Side chain swaps in a minibinder against a DUF4258 protein

The target is a bacterial DUF4258 domain-containing protein, possibly just one domain of it, with this sequence: MHSHRFDRPIRITAHARNRMIERGIDEILLQDLIETGEVRHKDDRRLWIAKCYPQRNDNLVCAAAALESALVIKTLMHHFSWEKKP

Its site spans helices, strands and loops, with many positively charged side chains beside a hydrophobic patch. The binder is a helical, 91-residue minibinder that starts as: MKKKEKEELKEEIKRLFRKLQKLFDEFLELKKKGKADKKKLEEILKQFEALWTLAAENGIFKEFQNEMMDFEFDVADDLDELEEEEEEEEQ

Predicted starting complex, target first:
């Protein structure tokens, strides 16, 4: 997998793959999330990417990722909401 | 769910989250001694998922979401590091 948005390979950790299986998230959905989701950076390395998928009942879908030599998907979440940050 | 029962569940979720934070603190102390054990992180993440699901299904989640996300990220990050070290040793 490769991200055009982040100009690097995508690496999915074993933990993130387990979350994909548990939540019915395939690589097609994950690729779309990475390329088109709303991105918010926690710092220079860490970021969240979230998007609504109308066919799902557990929105938003969110990936937590690290910017390394690859874009590393550390985990995936559901029932995610963007909230006002302090 | 009645208001009182929801408040009790919210306090239970906080207690469980604090427990997971303590387990991760214990892992970090062992890591400093060269005794990092990825199975401890795997168990923390398993319990965390159950906690996340419980909070989400009962509408309790929004108050703690950012803190819980930071926690899961940190645990998953350390687990990935250990898994990469294992892959390098196996080659």
């Amino acid at each position: 997998m490769h991200s055009h948005r982040f100009d690097r390979p995508i690496r999915i950790t074993a933990h993130a793959r387990n979350r994909m299986i548990e939540r019915g998230i395939d690589e097609i959905l994950l690729q779309d999330l990475i390329e088109t989701g709303e991105v918010r950076h926690k710092d220079d390395r860490r970021l969240w990417i979230a998007k609504c998928y109308p066919q799902r009942n557990d929105n938003l879908v969110c990936a937590a990722a690290a910017l390394e030599s690859a874009l590393v998907i550390k985990t995936l979440m559901h029932h995610f909401s963007w909230e006002k940050k302090p | 769910m009645k208001k009182k029962e929801k408040e009790e569940l919210k306090e239970e979720i906080k207690r469980l989250f604090r427990k997971l934070q303590k387990l991760f603190d214990e892992f970090l102390e062992l890591k400093k001694k060269g005794k990092a054990d990825k199975k401890k992180l795997e168990e923390i993440l398993k319990q965390f998922e159950a906690l996340w699901t419980l909070a989400a299904e009962n509408g309790i989640f929004k108050e703690f979401q950012n803190e819980m996300m930071d926690f899961e990220f940190d645990v998953a990050d350390d687990l990935d590091e250990l898994e990469e070290e294992e892959e390098e040793e196996e080659q």

Every structure and outcome here is computed, and none is measured in a lab. Each mutant is compared with the parent, the best design so far. Swapped residues always belong to the binder, and the partners they touch belong to the target.

What happens with Glu49 to Gly, Asp70 to Asn and Ala76 to Arg, when Glu49 forms salt bridges with target Arg19 and Arg23, Asp70 pairs with Lys42, and Ala76 rests on Lys74? Predicted binding is greatly impaired, and the binder cannot be placed reliably. An arginine beside a target lysine may be repelled, but any of the swaps could contribute.

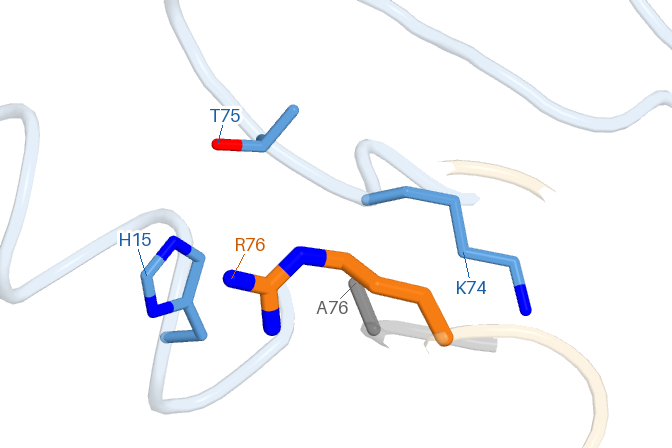
Ala76 to Arg near target His15, Lys74 and Thr75, with the old side chain gray, the new one orange and target residues blue. The close-ups each come from a single predicted structure, whose polar contacts are dashed; only those that persist from model to model count as bonds in the text.

What about Leu45 to Lys, Ala56 to Glu and Phe73 to Trp, where Leu45 touches target His15, Ala56 touches His79, and Phe73 covers the strands around Ala64? This mutant is predicted to impair binding severely. No dependable structure of the complex emerges, so contacts cannot tell us why.

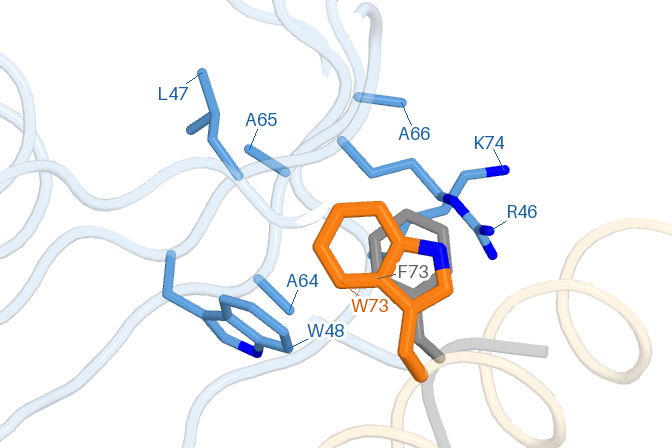
Phe73 to Trp beside target Arg46, Trp48, Ala64 and Lys74.

Binder Phe61 grazes target His79, Gln65 lies against Phe80, and Glu72 bonds with Arg19 and Thr75. How do Phe61 to Pro, Gln65 to Phe and Glu72 to Lys fare? They sharply impair modelled binding. Lys72 loses the salt bridge and sits near positive target Arg23, and proline may disturb its helix.

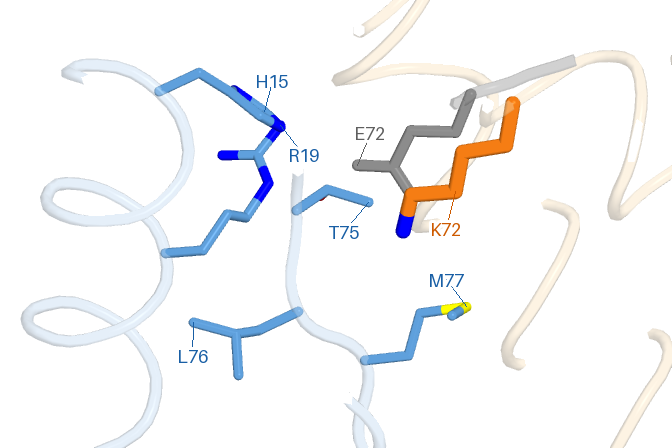
Glu72 to Lys among target His15, Arg19, Thr75 and Met77.

What follows from Glu49 to Asn, Asn66 to Phe and Asp70 to His, which replace two salt-bridging acids and an asparagine with no steady partner? Binding is predicted to improve, and this mutant becomes the parent. Asn49 hydrogen-bonds to target Arg23, Phe66 meets target Glu83, and His70 bonds to Lys42 while leaning on Trp48. The added packing may outweigh the lost charges, though no swap can be credited alone.

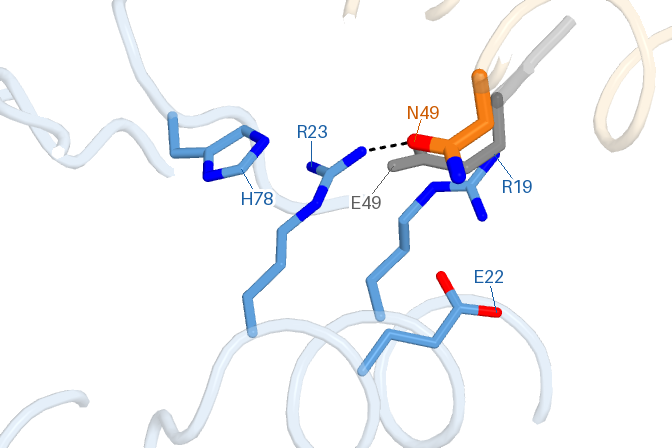
Glu49 to Asn near target Arg19, Glu22 and Arg23.

Binder Trp52 lies on target Met77 and hydrogen-bonds to the His78 backbone. What does Trp52 to Gln do? It is predicted to impair binding. Glutamine bonds to target Arg23 instead, which apparently cannot make up for the ring's two contacts.

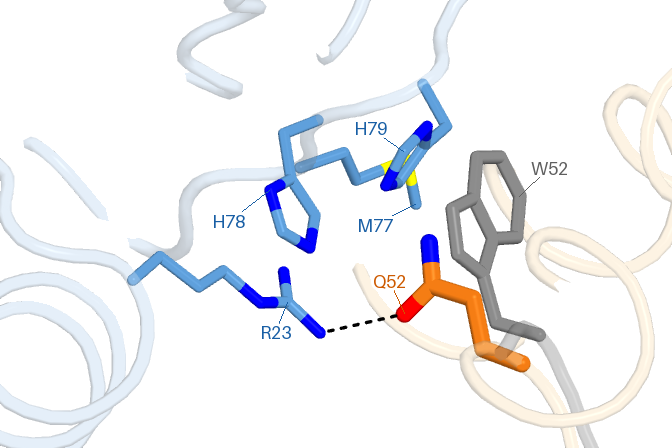
Trp52 to Gln beside target Arg23, Met77 and His78.

How does Phe73 to Val fare, given that the ring nestles among target Lys42, Arg46, Trp48, Ala64, Ala65 and Lys74? The swap greatly impairs computed binding. Valine only brushes this surface, probably leaving a hollow unfilled.

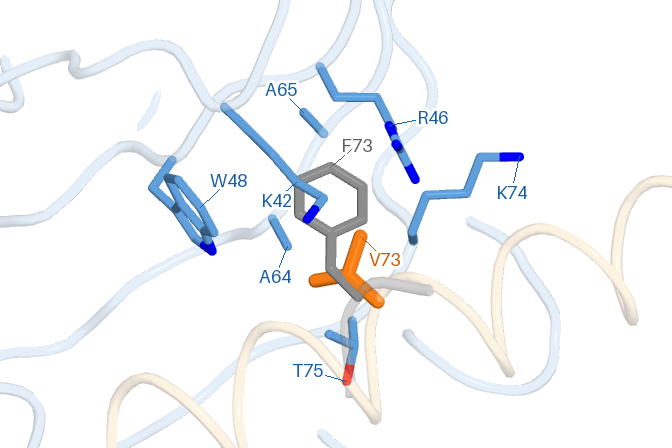
Phe73 to Val among target Lys42, Trp48, Ala64 and Thr75.

What of Trp52 to Phe, Gln65 to Asp and Ala76 to Arg, where the first two residues bond to the target backbone between His78 and Ser81, and Ala76 touches Lys74? Binding is predicted to be badly impaired, with no trustworthy placement. Phenylalanine lacks tryptophan's hydrogen-bond donor, one of several possible causes.

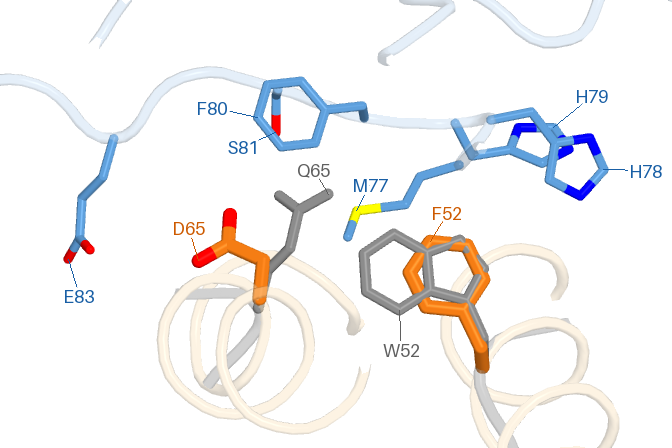
Gln65 to Asp and Trp52 to Phe, laid onto the parent's pose, near target Met77 through Ser81.

What if Ala76 to Leu alone enlarges the residue resting on target Lys74? It is predicted to impair binding greatly. Leucine also reaches target His15 and Thr75, but binder Glu72 loses its bridge to Arg19, and binder Gln65 and Met69 lose contacts too. The extra bulk likely nudges the helix out of place.

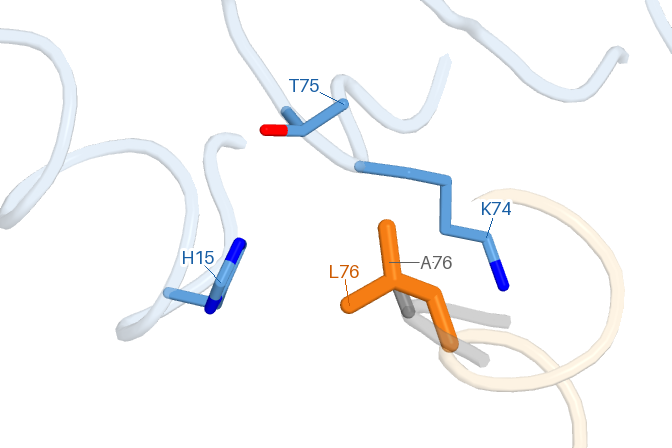
Ala76 to Leu beside target His15, Lys74 and Thr75.

Binder Thr53 has no lasting partner, so what comes of Thr53 to Glu? Predicted binding improves, making this the parent. Glu53 forms a salt bridge with target Arg23 and a hydrogen bond with His78. The longer, negative side chain seems to span a gap that threonine cannot.

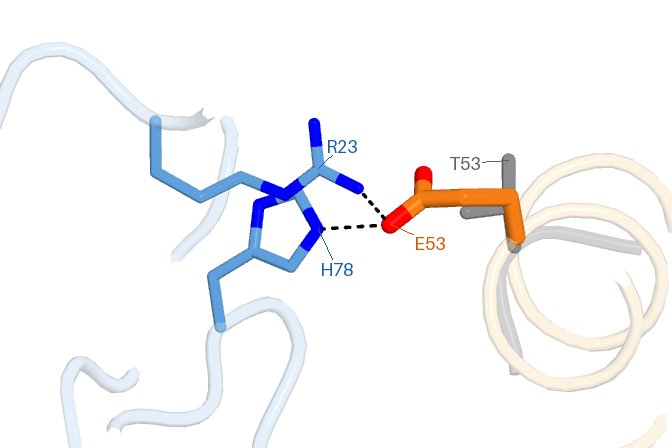
Thr53 to Glu with target Arg23 and His78.

How about Glu8 to Lys, Ala56 to Ile and Met69 to Glu, when Glu8 is off the interface, Ala56 touches target His79, and Met69 sits among Trp48, Met77 and Phe80? Predicted binding is essentially unchanged, and the parent stays. Ile56 and Glu69 keep those partners, and Glu69 gains a bond to the target Ser81 backbone as binder Gln65 loses one, perhaps an even trade.

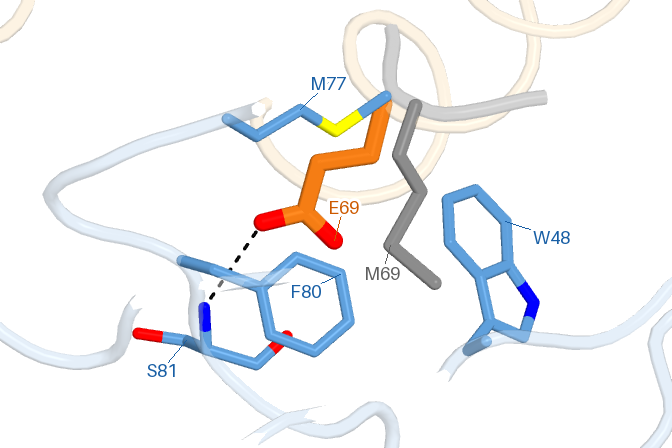
Met69 to Glu among target Trp48, Met77, Phe80 and Ser81.

Binder Leu45 and Glu72 both engage target His15 and Arg19, while Phe73 fills its hollow. What do Leu45 to His, Glu72 to Leu and Phe73 to Leu bring? They are predicted to impair binding heavily. Both bonds to Arg19 vanish, and Leu73 no longer reaches target Ala65. Losing the polar network around Glu72 is a plausible cause.

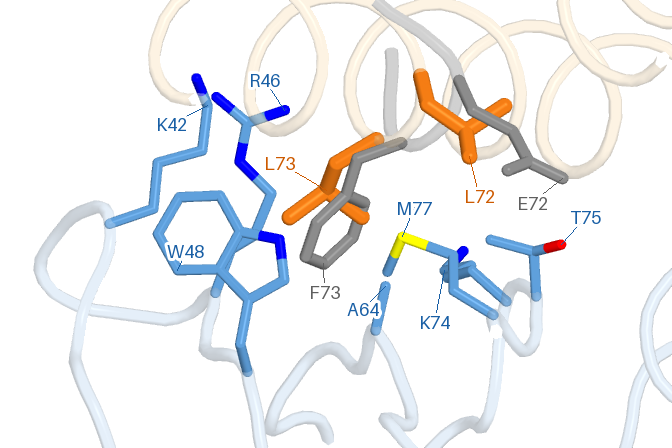
Phe73 to Leu and Glu72 to Leu near target Trp48, Ala64, Thr75 and Met77.

What results from Ala56 to Ile beside target His79, Phe73 to Trp in the hollow, and Glu84 to Val at a salt bridge with Arg11? Modelled binding is severely impaired. Tryptophan keeps the ring's partners, but binder Asp74 loses its bridge to Lys42, and Val84 hardly reaches Arg11. Lost charge pairing, crowding or both may be responsible.

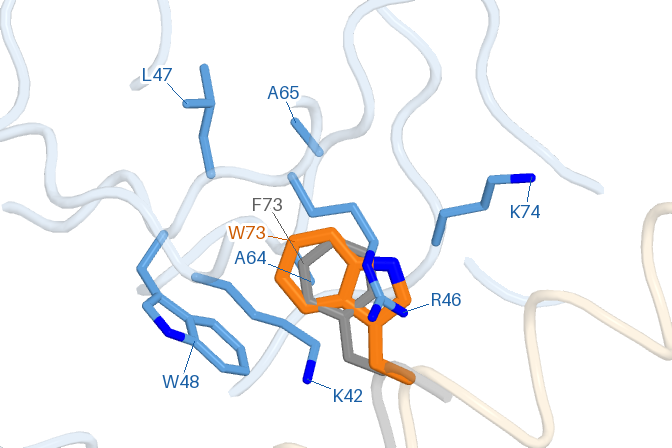
Phe73 to Trp among target Lys42, Leu47, Trp48 and Ala64.

Binder Trp52 holds target Met77 and His78, His70 bonds to Lys42, and Leu79 skims His15. How do Trp52 to Thr, His70 to Val and Leu79 to Phe turn out? They greatly impair predicted binding. Phe79 settles against His15, but Thr52 gives up both partners and Val70 retains only target Trp48. As with Gln52, the missing tryptophan probably contributes.

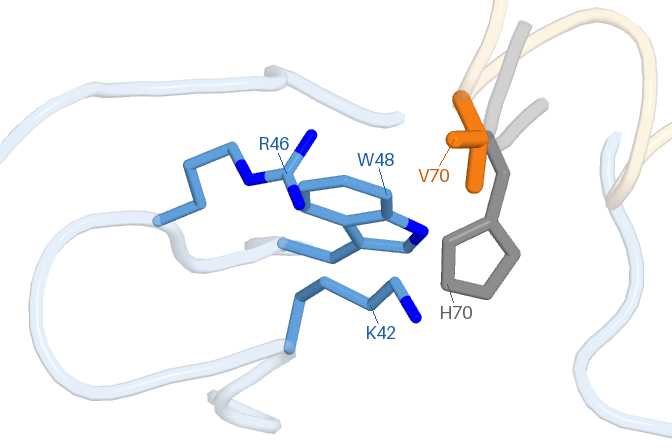
His70 to Val beside target Lys42, Arg46 and Trp48.

What about Ala76 to Arg, Asp77 to Glu and Glu83 to Tyr, where Ala76 touches target Lys74, Asp77 pairs with Arg45, Arg46 and Lys74, and binder Glu83 grazes Ala14? The mutant is predicted to impair binding sharply. Arg76 approaches positive target Arg19, Glu77 loses the Arg46 bridge, and Tyr83 finds no steady partner. Bulk at position 76 is again suspect, now with repulsion added.

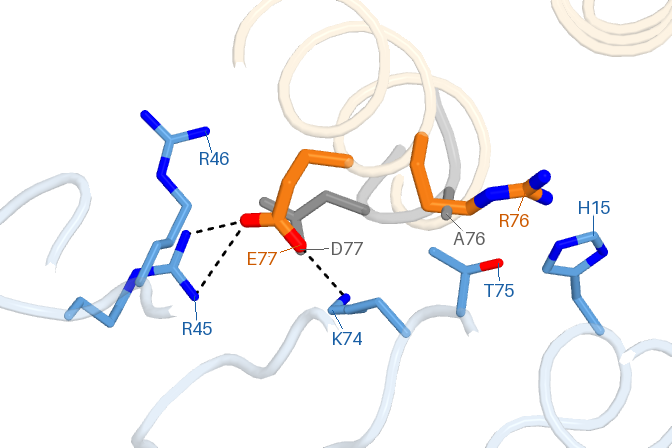
Asp77 to Glu and Ala76 to Arg near target His15, Arg45, Arg46 and Lys74.

What happens with Lys10 to Ile off the interface, Ala56 to Ile against target His79, and Met69 to Gln among Trp48, Met77 and Phe80? This mutant is predicted to improve binding and becomes the parent. Gln69 keeps the packing and bonds to the target Ser81 backbone, Ile56 stays on His79, and Ile10 has no steady partner. A neutral amide may suit this hydrophobic spot better than glutamate, although the swaps are not separated.

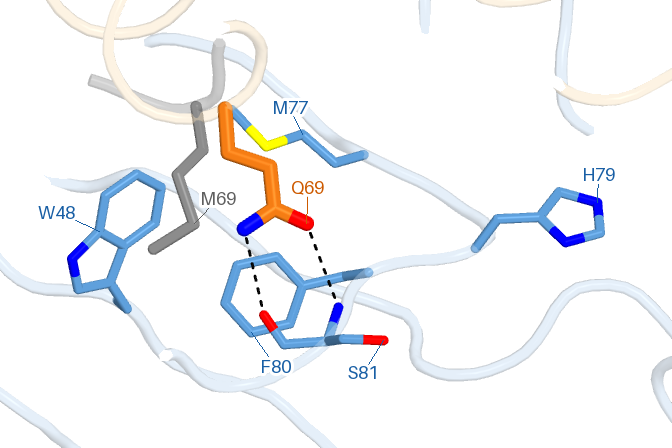
Met69 to Gln among target Trp48, Met77, Phe80 and Ser81.

Binder Gln65 and Phe66 line the target loop from His79 to Glu83, and Phe73 occupies the hollow. What do Gln65 to Arg, Phe66 to Ile and Phe73 to Leu do? Computed binding holds about level, so the parent is kept. Leu73 retains most of the ring's partners, Arg65 bonds to target Ser81, and binder Lys62 joins in at the loop. Leucine thus appears tolerable here, possibly helped by those contacts.

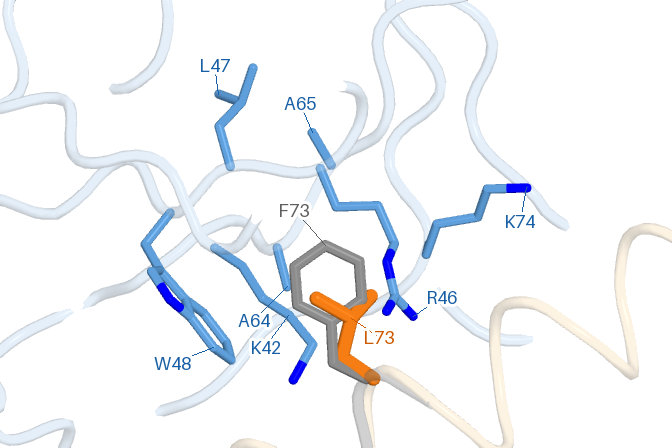
Phe73 to Leu among target Lys42, Arg46, Trp48 and Ala64.

How does Phe73 to Leu fare alongside Asp80 to Glu and Glu84 to Ile, when both original acids pair with target Arg11? Binding is predicted to be greatly impaired. Both Arg11 bridges disappear, and Leu73 touches less of the hollow. Since the previous mutant tolerates leucine, the lost bridges are the likelier cause.

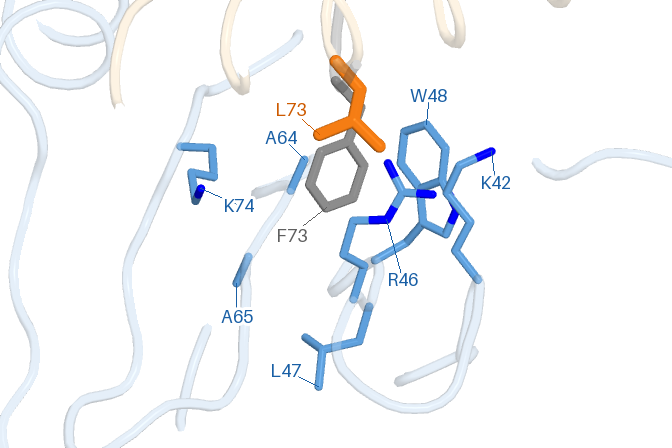
Phe73 to Leu beside target Trp48, Ala64 and Lys74.

The best design carries Lys10 to Ile, Glu49 to Asn, Thr53 to Glu, Ala56 to Ile, Asn66 to Phe, Met69 to Gln and Asp70 to His. Its predicted binding is greatly improved over the start, and its interface is modelled with confidence. Its sequence is: MKKKEKEELIEEIKRLFRKLQKLFDEFLELKKKGKADKKKLEEILKQFNALWELAIENGIFKEFQFEMQHFEFDVADDLDELEEEEEEEEQ

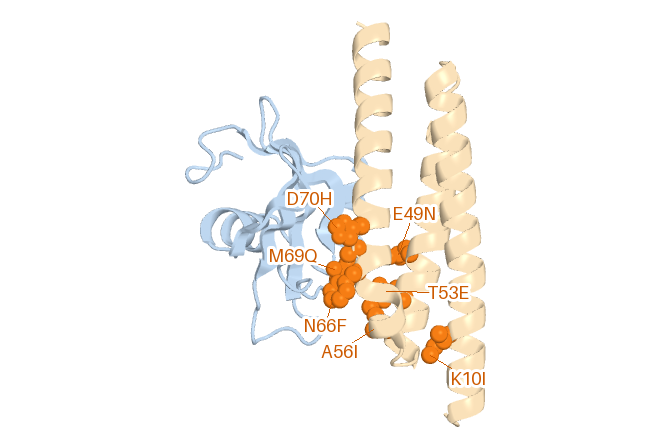
The whole final complex, with the target pale blue, the binder pale orange and side chains that differ from the start as orange spheres.

The predictions favor a binder with two aromatic anchors: Trp52 against target Met77 and His78, and Phe73 in the hollow by Trp48 and Ala64, where leucine is tolerated in only one combination. They favor a small residue at binder position 76 and glutamate at 53, facing target Arg23. Combined swaps suggest, less firmly, keeping binder Glu72 for target Arg19, Asp77 for Arg45, Arg46 and Lys74, and Asp80 and Glu84 for Arg11. They also support side chains that both pack and hydrogen-bond at binder positions 49, 69 and 70, with hydrophobic ones at 56 and 66. The predictions argue against replacing Trp52, shrinking position 73 to valine, adding bulk at 76, or pointing positive charges at the target's Arg19 and Arg23.